Researcher: The surface our binder covers is largely a β-sheet face, greasy in the middle, with polar loops and strand ends around it. The target is a PD-(D/E)XK nuclease family protein from Liberibacter, and the chain shown may be only one domain of it. The binder is a 70-residue minibinder.
Target sequence: MFYKKHILVSGRIDQISISQKNIFIFEYKTHHHVPEEIECIPSSHIAQLSIYEKILKDSYPDKSLTCLLIYVSQPKIFIIPQDKLNKAFAEIETTIS
Starting binder sequence: NLLMYLLLKLARIVQPLIVYVFEKTGKLPKGKVYDENEPEDEDADEEEKIYRIIFKIFMNGYKAIKKAFQ

Predicted starting complex, target first:
Amino acid sequence: MFYKKHILVSGRIDQISISQKNIFIFEYKTHHHVPEEIECIPSSHIAQLSIYEKILKDSYPDKSLTCLLIYVSQPKIFIIPQDKLNKAFAEIETTIS
Amino acid sequence: NLLMYLLLKLARIVQPLIVYVFEKTGKLPKGKVYDENEPEDEDADEEEKIYRIIFKIFMNGYKAIKKAFQ
Repeated sequence: MFYKKHILVSGRIDQISISQKNIFIFEYKTHHHVPEEIECIPSSHIAQLSIYEKILKDSYPDKSLTCLLIYVSQPKIFIIPQDKLNKAFAEIETTIS
Repeated sequence: NLLMYLLLKLARIVQPLIVYVFEKTGKLPKGKVYDENEPEDEDADEEEKIYRIIFKIFMNGYKAIKKAFQ
């Protein structure tokens, strides 16, 4: 189980759960400012999650992936659509290439 | 610190429940956002209602932890 080693480096609470069929990312944010809606989430947070998704999908190509972004200060839970993560990663790849 | 430790303990209870529901049903939560002010939807399917119960447990647990810290 290599996924937890990569996430704990940030010093924030990041959790990945790998099941038989799916990968869940539970990302906890302690920021006092909580986005009102999914479109208000800082693009840097989405970009970070898109990179995690890519790394995990490369390691586990046969598993689905679900991403929950949890702001603990309110609290508020966002389920990030895969199309939003995929779009963000494609923009990163385009910039690099 | 102690607040973050208690949040992690709560997460360790709630996260397996979310995973279990997805593994058994193949369905994701249909909402994009869940907060304490979310209206009830009696027309939601059974899987969505279960997800909402799990999310409410997490939110209520978090509120109880914060209140105890004050």
Which parts of the two proteins meet?

Modeller: The greasy centre is the target's F24, F26, Y28, L68, I70, I77 and I79. Binder helix 1 lays I18, V19 and F22 along the F24 side, while helix 2 sets F55 and F58 against L68, I70 and I77. The loop between the helices runs beside I77 and I79, pairing with them backbone to backbone through K32 and Y34. At the polar edges, binder E23 hydrogen-bonds target S19, and Y62 and K66 reach the loop at target V72 and S73. Structures and outcomes alike are computed, not measured: each edit's effect is inferred from how a structure prediction model rates the interface.

Researcher: Start near the end of helix 1. What does E23F do to binding?

Modeller: It is predicted to weaken binding greatly, so the template stays as it is. In the template, E23 hydrogen-bonds target S19 and rests against it, in a polar corner that also holds target Q20, K21 and N22. With F23 the model finds no dependable placement for the binder. A likely reason is that phenylalanine cannot replace glutamate's charge or its hydrogen bond.

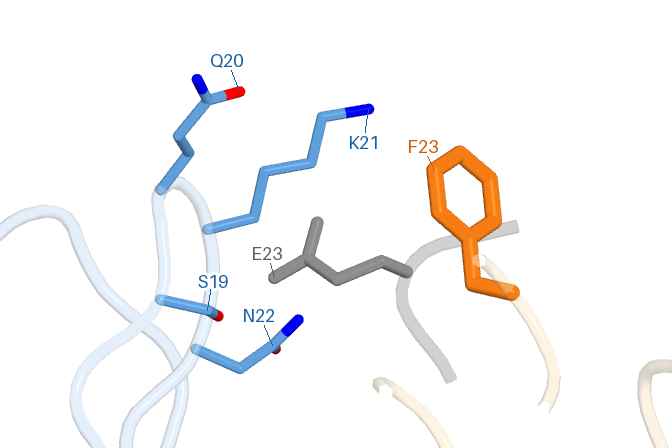
E23F laid onto the earlier design's pose, with the old side chain gray, the new one orange and target residues S19, Q20, K21 and N22 blue. The close-ups each come from a single predicted structure, whose polar contacts are dashed; the text goes by what most predictions agree on, which may be fewer bonds.

Researcher: Now the middle of helix 1. Does Q15Y reduce binding to the target?

Modeller: Yes, by a wide margin in the prediction, and the template is unchanged. Binder Q15 hydrogen-bonds the target's own Q15 and Y28, and it also lies against target F26. The Y15 mutant has no pose the model trusts, so there are no new contacts to read. Tyrosine is bulkier and lacks the amide, and either difference could be what hurts here.

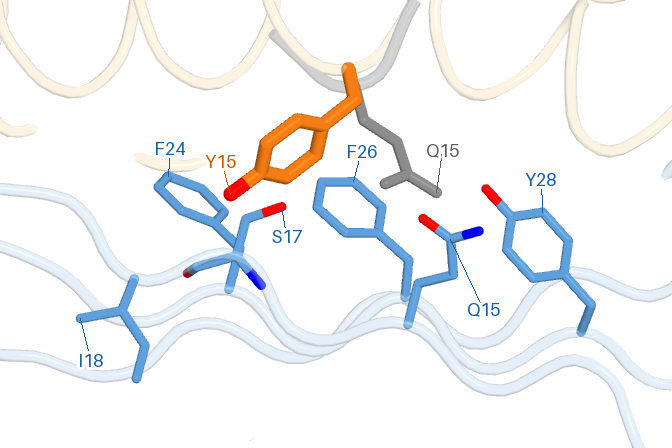
Q15Y laid onto the earlier design's pose, near target residues Q15, S17, I18, F24, F26 and Y28.

Researcher: One turn further along, what happens to affinity for the target when I18Q is introduced into the binder?

Modeller: Predicted affinity falls sharply, and the template is kept. I18 sits against target F24 and F26, two aromatic side chains in the greasy centre. The model cannot place the Q18 mutant with any confidence. The plausible cause is polarity: glutamine's amide gains little from aromatic neighbours and pays to leave water.

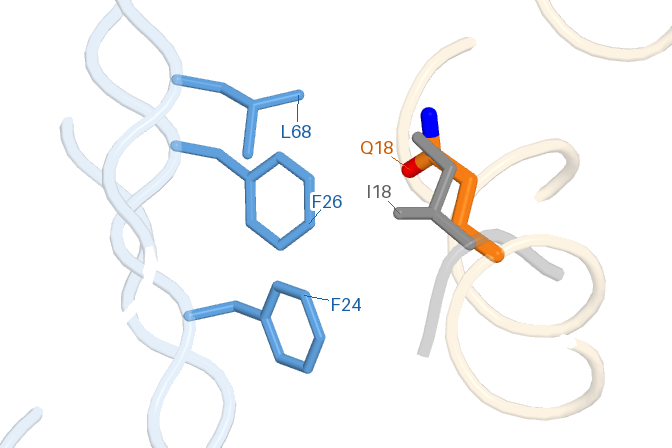
I18Q laid onto the earlier design's pose, near target residues F24, F26 and L68.

Researcher: In the loop between the helices, is K32V likely to make the binder stickier toward the target?

Modeller: No, it is predicted to be much less sticky, so the template still stands. The one listed contact of K32 is a backbone-to-backbone hydrogen bond with target I79. Valine has a backbone too, so that contact alone doesn't explain the drop. All the model shows is that its confidence in the pose is gone.

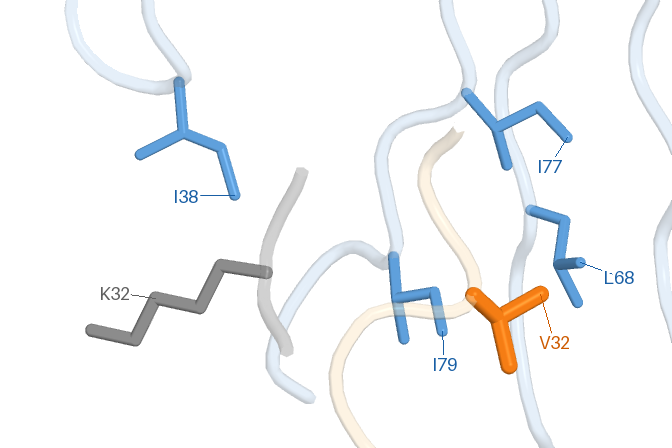
K32V laid onto the earlier design's pose, near target residues I38, L68, I77 and I79.

Researcher: Over to helix 2. How does the Y62M mutant bind the target compared with the template?

Modeller: It is predicted to bind more tightly, and it becomes the new template. Y62 hydrogen-bonds the backbone of target V72 and touches V72, S73 and P75. M62 gives up that hydrogen bond but reaches I70 and I77 while keeping V72 and P75. Methionine's flexible, nonpolar side chain probably suits this greasy patch better than tyrosine, whose hydroxyl prefers a polar partner.

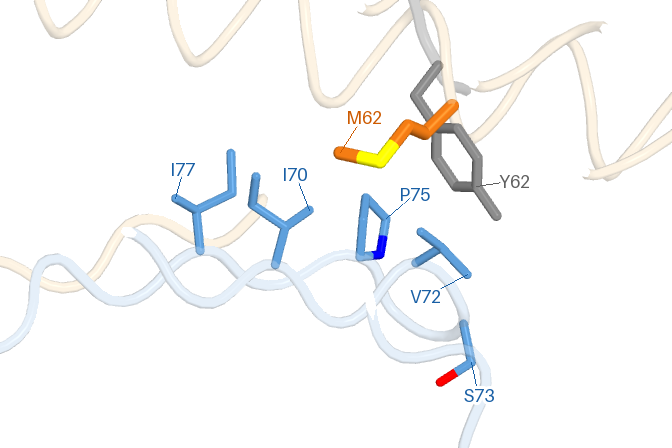
Y62M, near target residues I70, V72, S73, P75 and I77.

Researcher: With M62 in place, take a double mutant, P16F plus F55W. What do the two edits do to binding?

Modeller: Together they are predicted to weaken it greatly, and the template is retained. Position 16, on helix 1, has no lasting target contact before or after. On helix 2, F55 nestles against target L68, I77 and I79, whereas W55 moves to P75, K76 and I77. The whole pose shifts, and binder L28 and K30 lose their contacts with I79. Tryptophan's extra size may be part of the trouble, but the pair can't be separated.

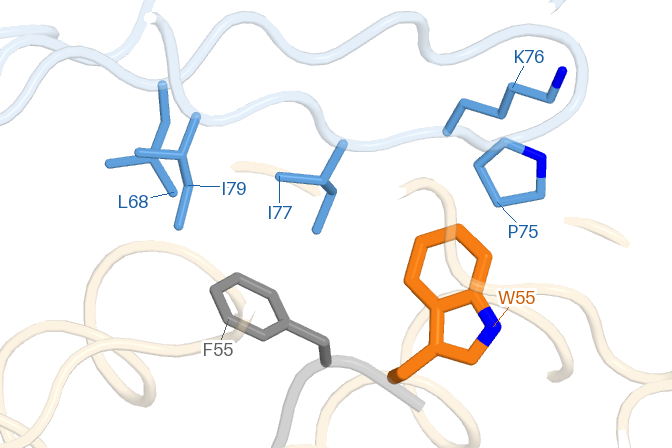
F55W, near target residues L68, P75, K76, I77 and I79.

Researcher: Another pair, both in the loop: L28A and K32R. Do they reduce binding to the target?

Modeller: No, the prediction is that they increase it, and the double mutant becomes the template. L28 rests on target T66 and I79, while A28 only grazes T66. R32 keeps the backbone hydrogen bond with I79 and adds side-chain contact with target I38 and P81. Arginine's longer reach may help, but this mutant alone can't divide the credit between the two edits.

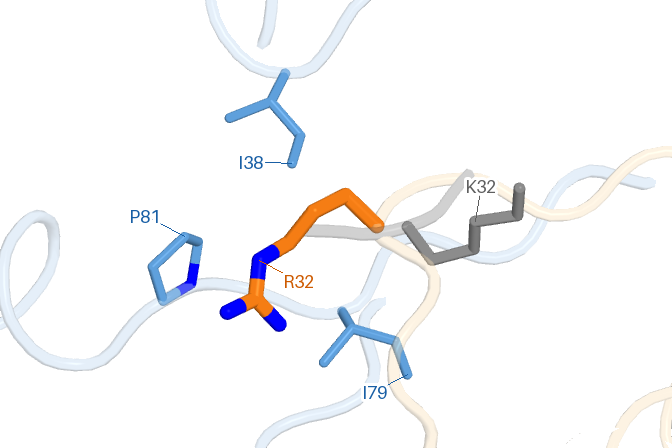
K32R, near target residues I38, I79 and P81.

Researcher: Back to helix 2, in this new background. What happens to affinity when M62Y is introduced?

Modeller: Affinity is predicted to drop a long way, so M62 stays in the template. M62 touches target I70, V72 and P75; Y62 keeps V72 and P75 but loses I70. The hydrogen bond that tyrosine makes to the V72 backbone in the starting design does not reappear. That fits the idea that this spot favours a flexible, nonpolar side chain.

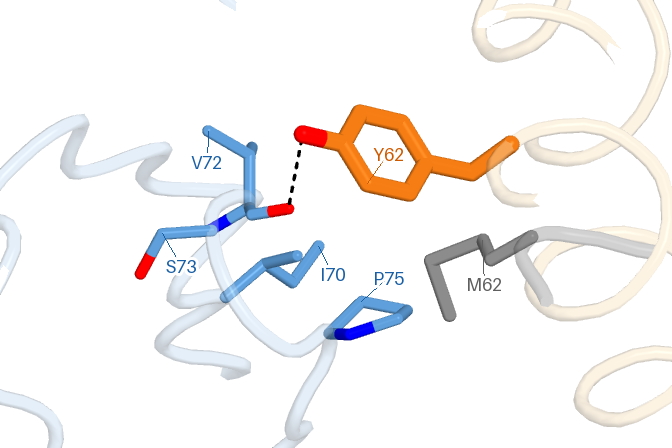
M62Y, near target residues I70, V72, S73 and P75.

Researcher: One turn earlier on that helix, is M59K likely to make the binder stickier toward the target?

Modeller: No, much less sticky by prediction, and the template doesn't change. M59 packs against target P75 and I77. With K59 the model has no reliable pose to offer. The probable reason is charge: lysine's ammonium group is costly to bury against nonpolar side chains.

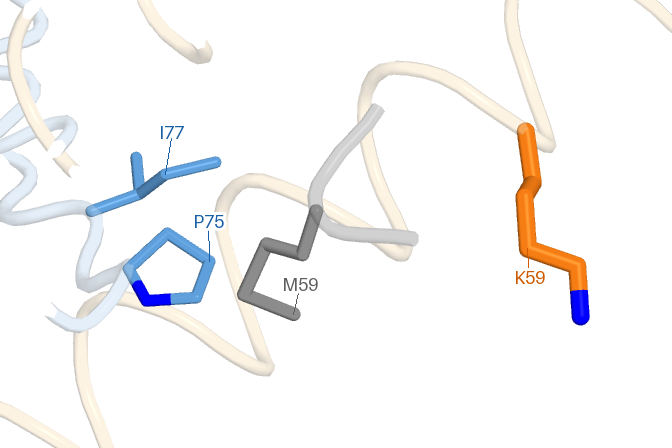
M59K laid onto the earlier design's pose, near target residues P75 and I77.

Researcher: Now K59 in company, as the double mutant A11M plus M59K. How does it bind compared with the template?

Modeller: Far more weakly, the model predicts, and the template holds its place. A11, on helix 1, sits against target Y28, and M59 against P75 and I77. Neither new side chain ends up in a placement worth trusting. M59K alone is already predicted to be very damaging, so this mutant says little about methionine at position 11.

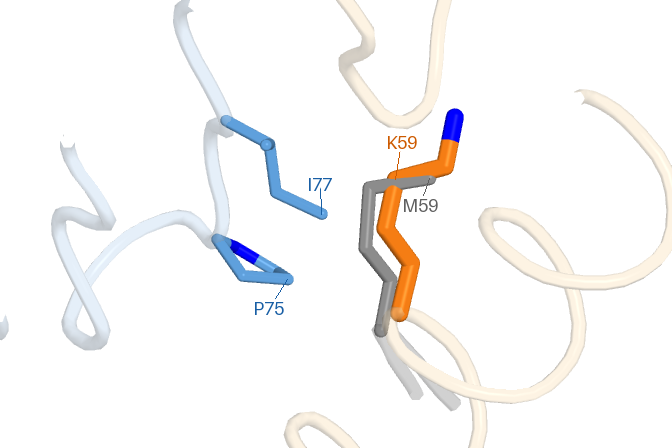
M59K, near target residues P75 and I77.

Researcher: Next, I53L together with M62Y. What do these edits do to binding?

Modeller: They are predicted to weaken it greatly, and the template carries on unaltered. Position 53, on helix 2, makes no lasting contact with the target as isoleucine or as leucine. Y62 again touches V72 and P75 without I70, and binder F58 loses target Y28. A new salt bridge between binder D35 and target K76 doesn't rescue the mutant. The loss matches what M62Y does alone, though any share from I53L is unknown.

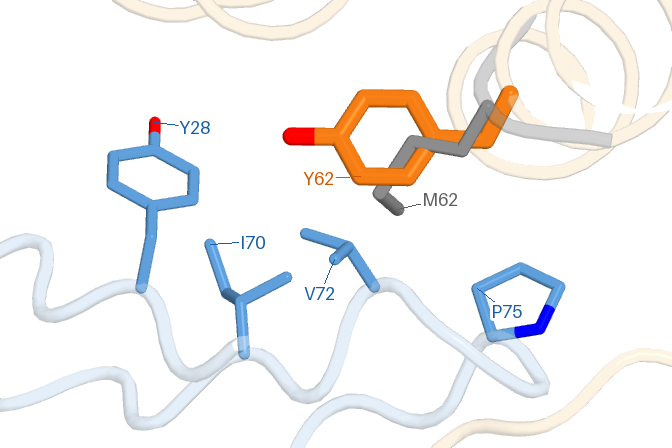
M62Y, near target residues Y28, I70, V72 and P75.

Researcher: Position 11 by itself, then. Does A11G reduce binding to the target?

Modeller: No, it is predicted to increase it, and G11 joins the template. A11 packs on target Y28, while G11 only skims target Q15, F26 and Y28. Around it, binder M4 gains Y28, and F58 and M62 both gain I77. One reading is that the smaller residue relieves crowding where helix 1 crosses the sheet, letting its neighbours settle in.

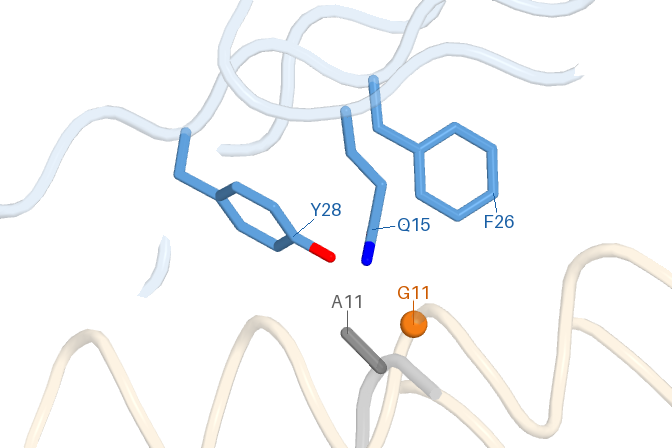
A11G, near target residues Q15, F26 and Y28.

Researcher: Close by on helix 1, what happens to affinity for the target when L8K is introduced?

Modeller: Affinity is predicted to hold about steady, so the template keeps L8. L8 lies against target Y28. K8 still does, and it adds a salt bridge with target D14, a sensible match of opposite charges. Meanwhile binder M62 loses its contacts with V72 and I77, which may offset the gain.

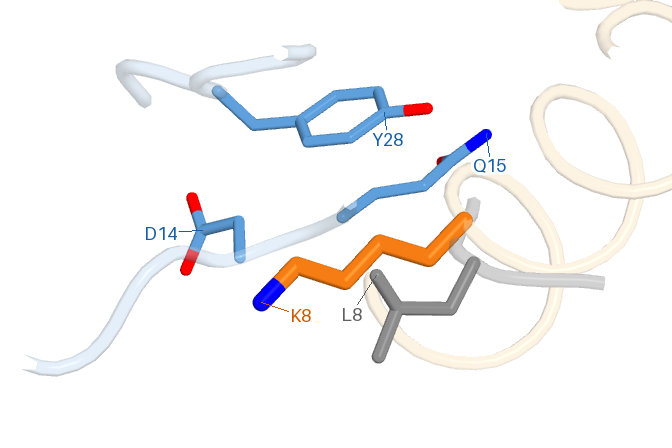
L8K, near target residues D14, Q15 and Y28.

Researcher: Back in the loop, is A28L likely to make the binder stickier toward the target?

Modeller: No, it is predicted to be less sticky, a plain loss rather than a collapse, and A28 stays. A28 barely meets target T66, whereas L28 packs against F24 and I79. More contact but weaker predicted binding means the contacts don't explain this one. It does isolate position 28: with R32 present, alanine is preferred to leucine.

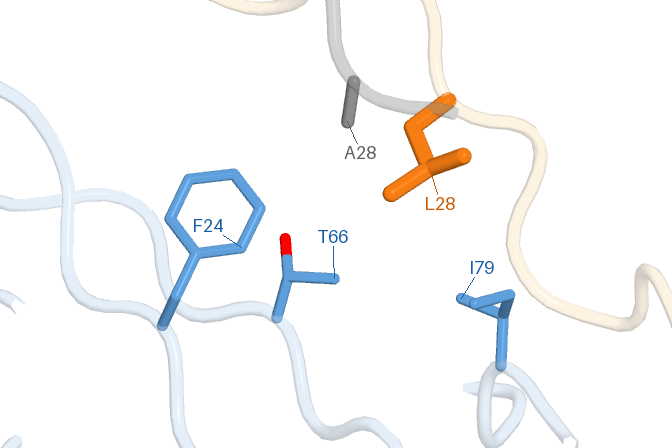
A28L, near target residues F24, T66 and I79.

Researcher: The polar corner again, with a subtler change. How does the E23D mutant bind compared with the template?

Modeller: More weakly, by a plain margin in the prediction, so E23 remains. In this template, E23 hydrogen-bonds target S19 and N22 as well as the backbone of K21. D23 keeps only the bond to S19. Aspartate has the same charge but is one carbon shorter, which probably limits its reach.

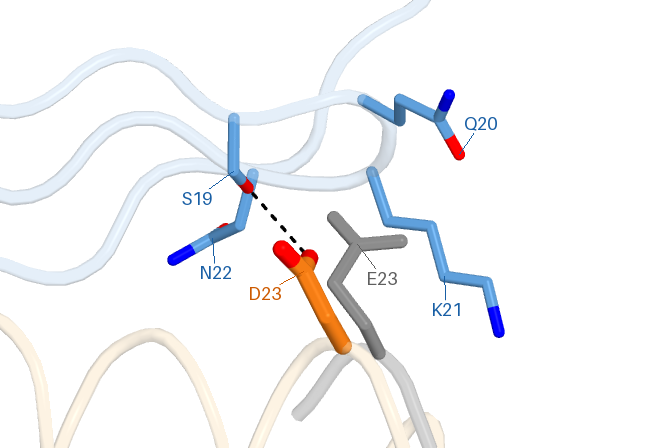
E23D, near target residues S19, Q20, K21 and N22.

Researcher: And Y34K paired with M59I: what do they do to binding?

Modeller: The pair is predicted to weaken it greatly, and the template stands. In the loop, Y34 packs on target I79 and pairs backbone to backbone with I77; K34 has no steady contact left. I59 still touches P75 and I77, as M59 does. The visible damage is therefore around position 34, where lysine offers no aromatic surface, but the mutant doesn't prove that M59I is harmless.

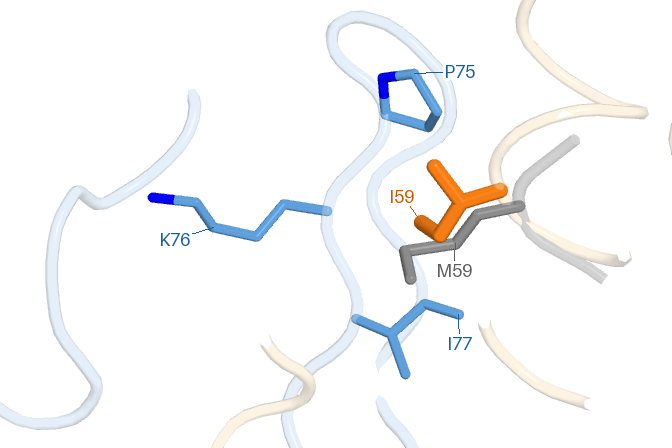
M59I, near target residues P75, K76 and I77.

Researcher: So which design comes out on top overall?

Modeller: The template as it now stands: the starting design plus Y62M, L28A, K32R and A11G. It is predicted to bind far better than the start, with a confident interface, though whether it really binds is unknown.
Final binder sequence: NLLMYLLLKLGRIVQPLIVYVFEKTGKAPKGRVYDENEPEDEDADEEEKIYRIIFKIFMNGMKAIKKAFQ

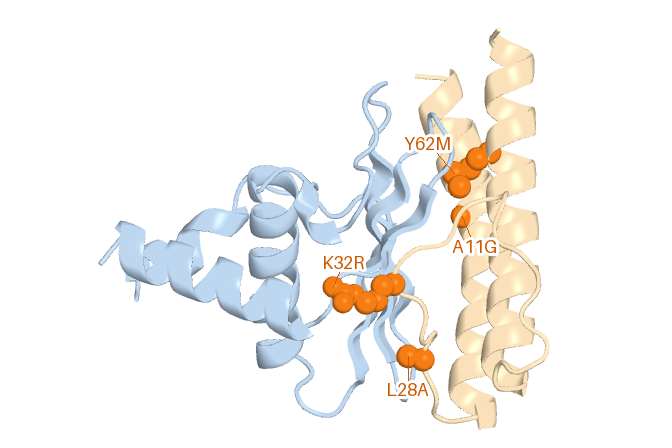
The whole final complex, with the target pale blue, the binder pale orange and the side chains that differ from the start as orange spheres.

Researcher: What does this target want from a binder, then?

Modeller: The predictions favor nonpolar side chains over the greasy centre. On helix 1, I18 faces target F24 and F26, and glutamine fails there. On helix 2, M62 outdoes tyrosine in every background tried, meeting I70, V72, P75 and I77. M59 should not become lysine; isoleucine there is unresolved, because it came only with Y34K. F22, F55 and F58 also cover this centre, but only F55 was changed, and only alongside P16F.

Polar spots need precise partners. Position 23 favors glutamate, long enough to reach S19, N22 and the K21 backbone; aspartate is weaker and phenylalanine much worse. Binder Q15 is best left alone rather than made tyrosine. Position 8 is tolerant, with leucine and lysine predicted about equal.

Small residues suit two places: glycine over alanine at 11, and alanine over leucine at 28. In the loop, position 32 favors lysine or arginine over valine, though arginine's own benefit was never isolated. Keeping Y34 looks prudent, with the same caution about paired edits. Above all, avoid burying charge or polar groups against the sheet, and don't assume that more contact means better predicted binding: A28L adds contacts and still loses.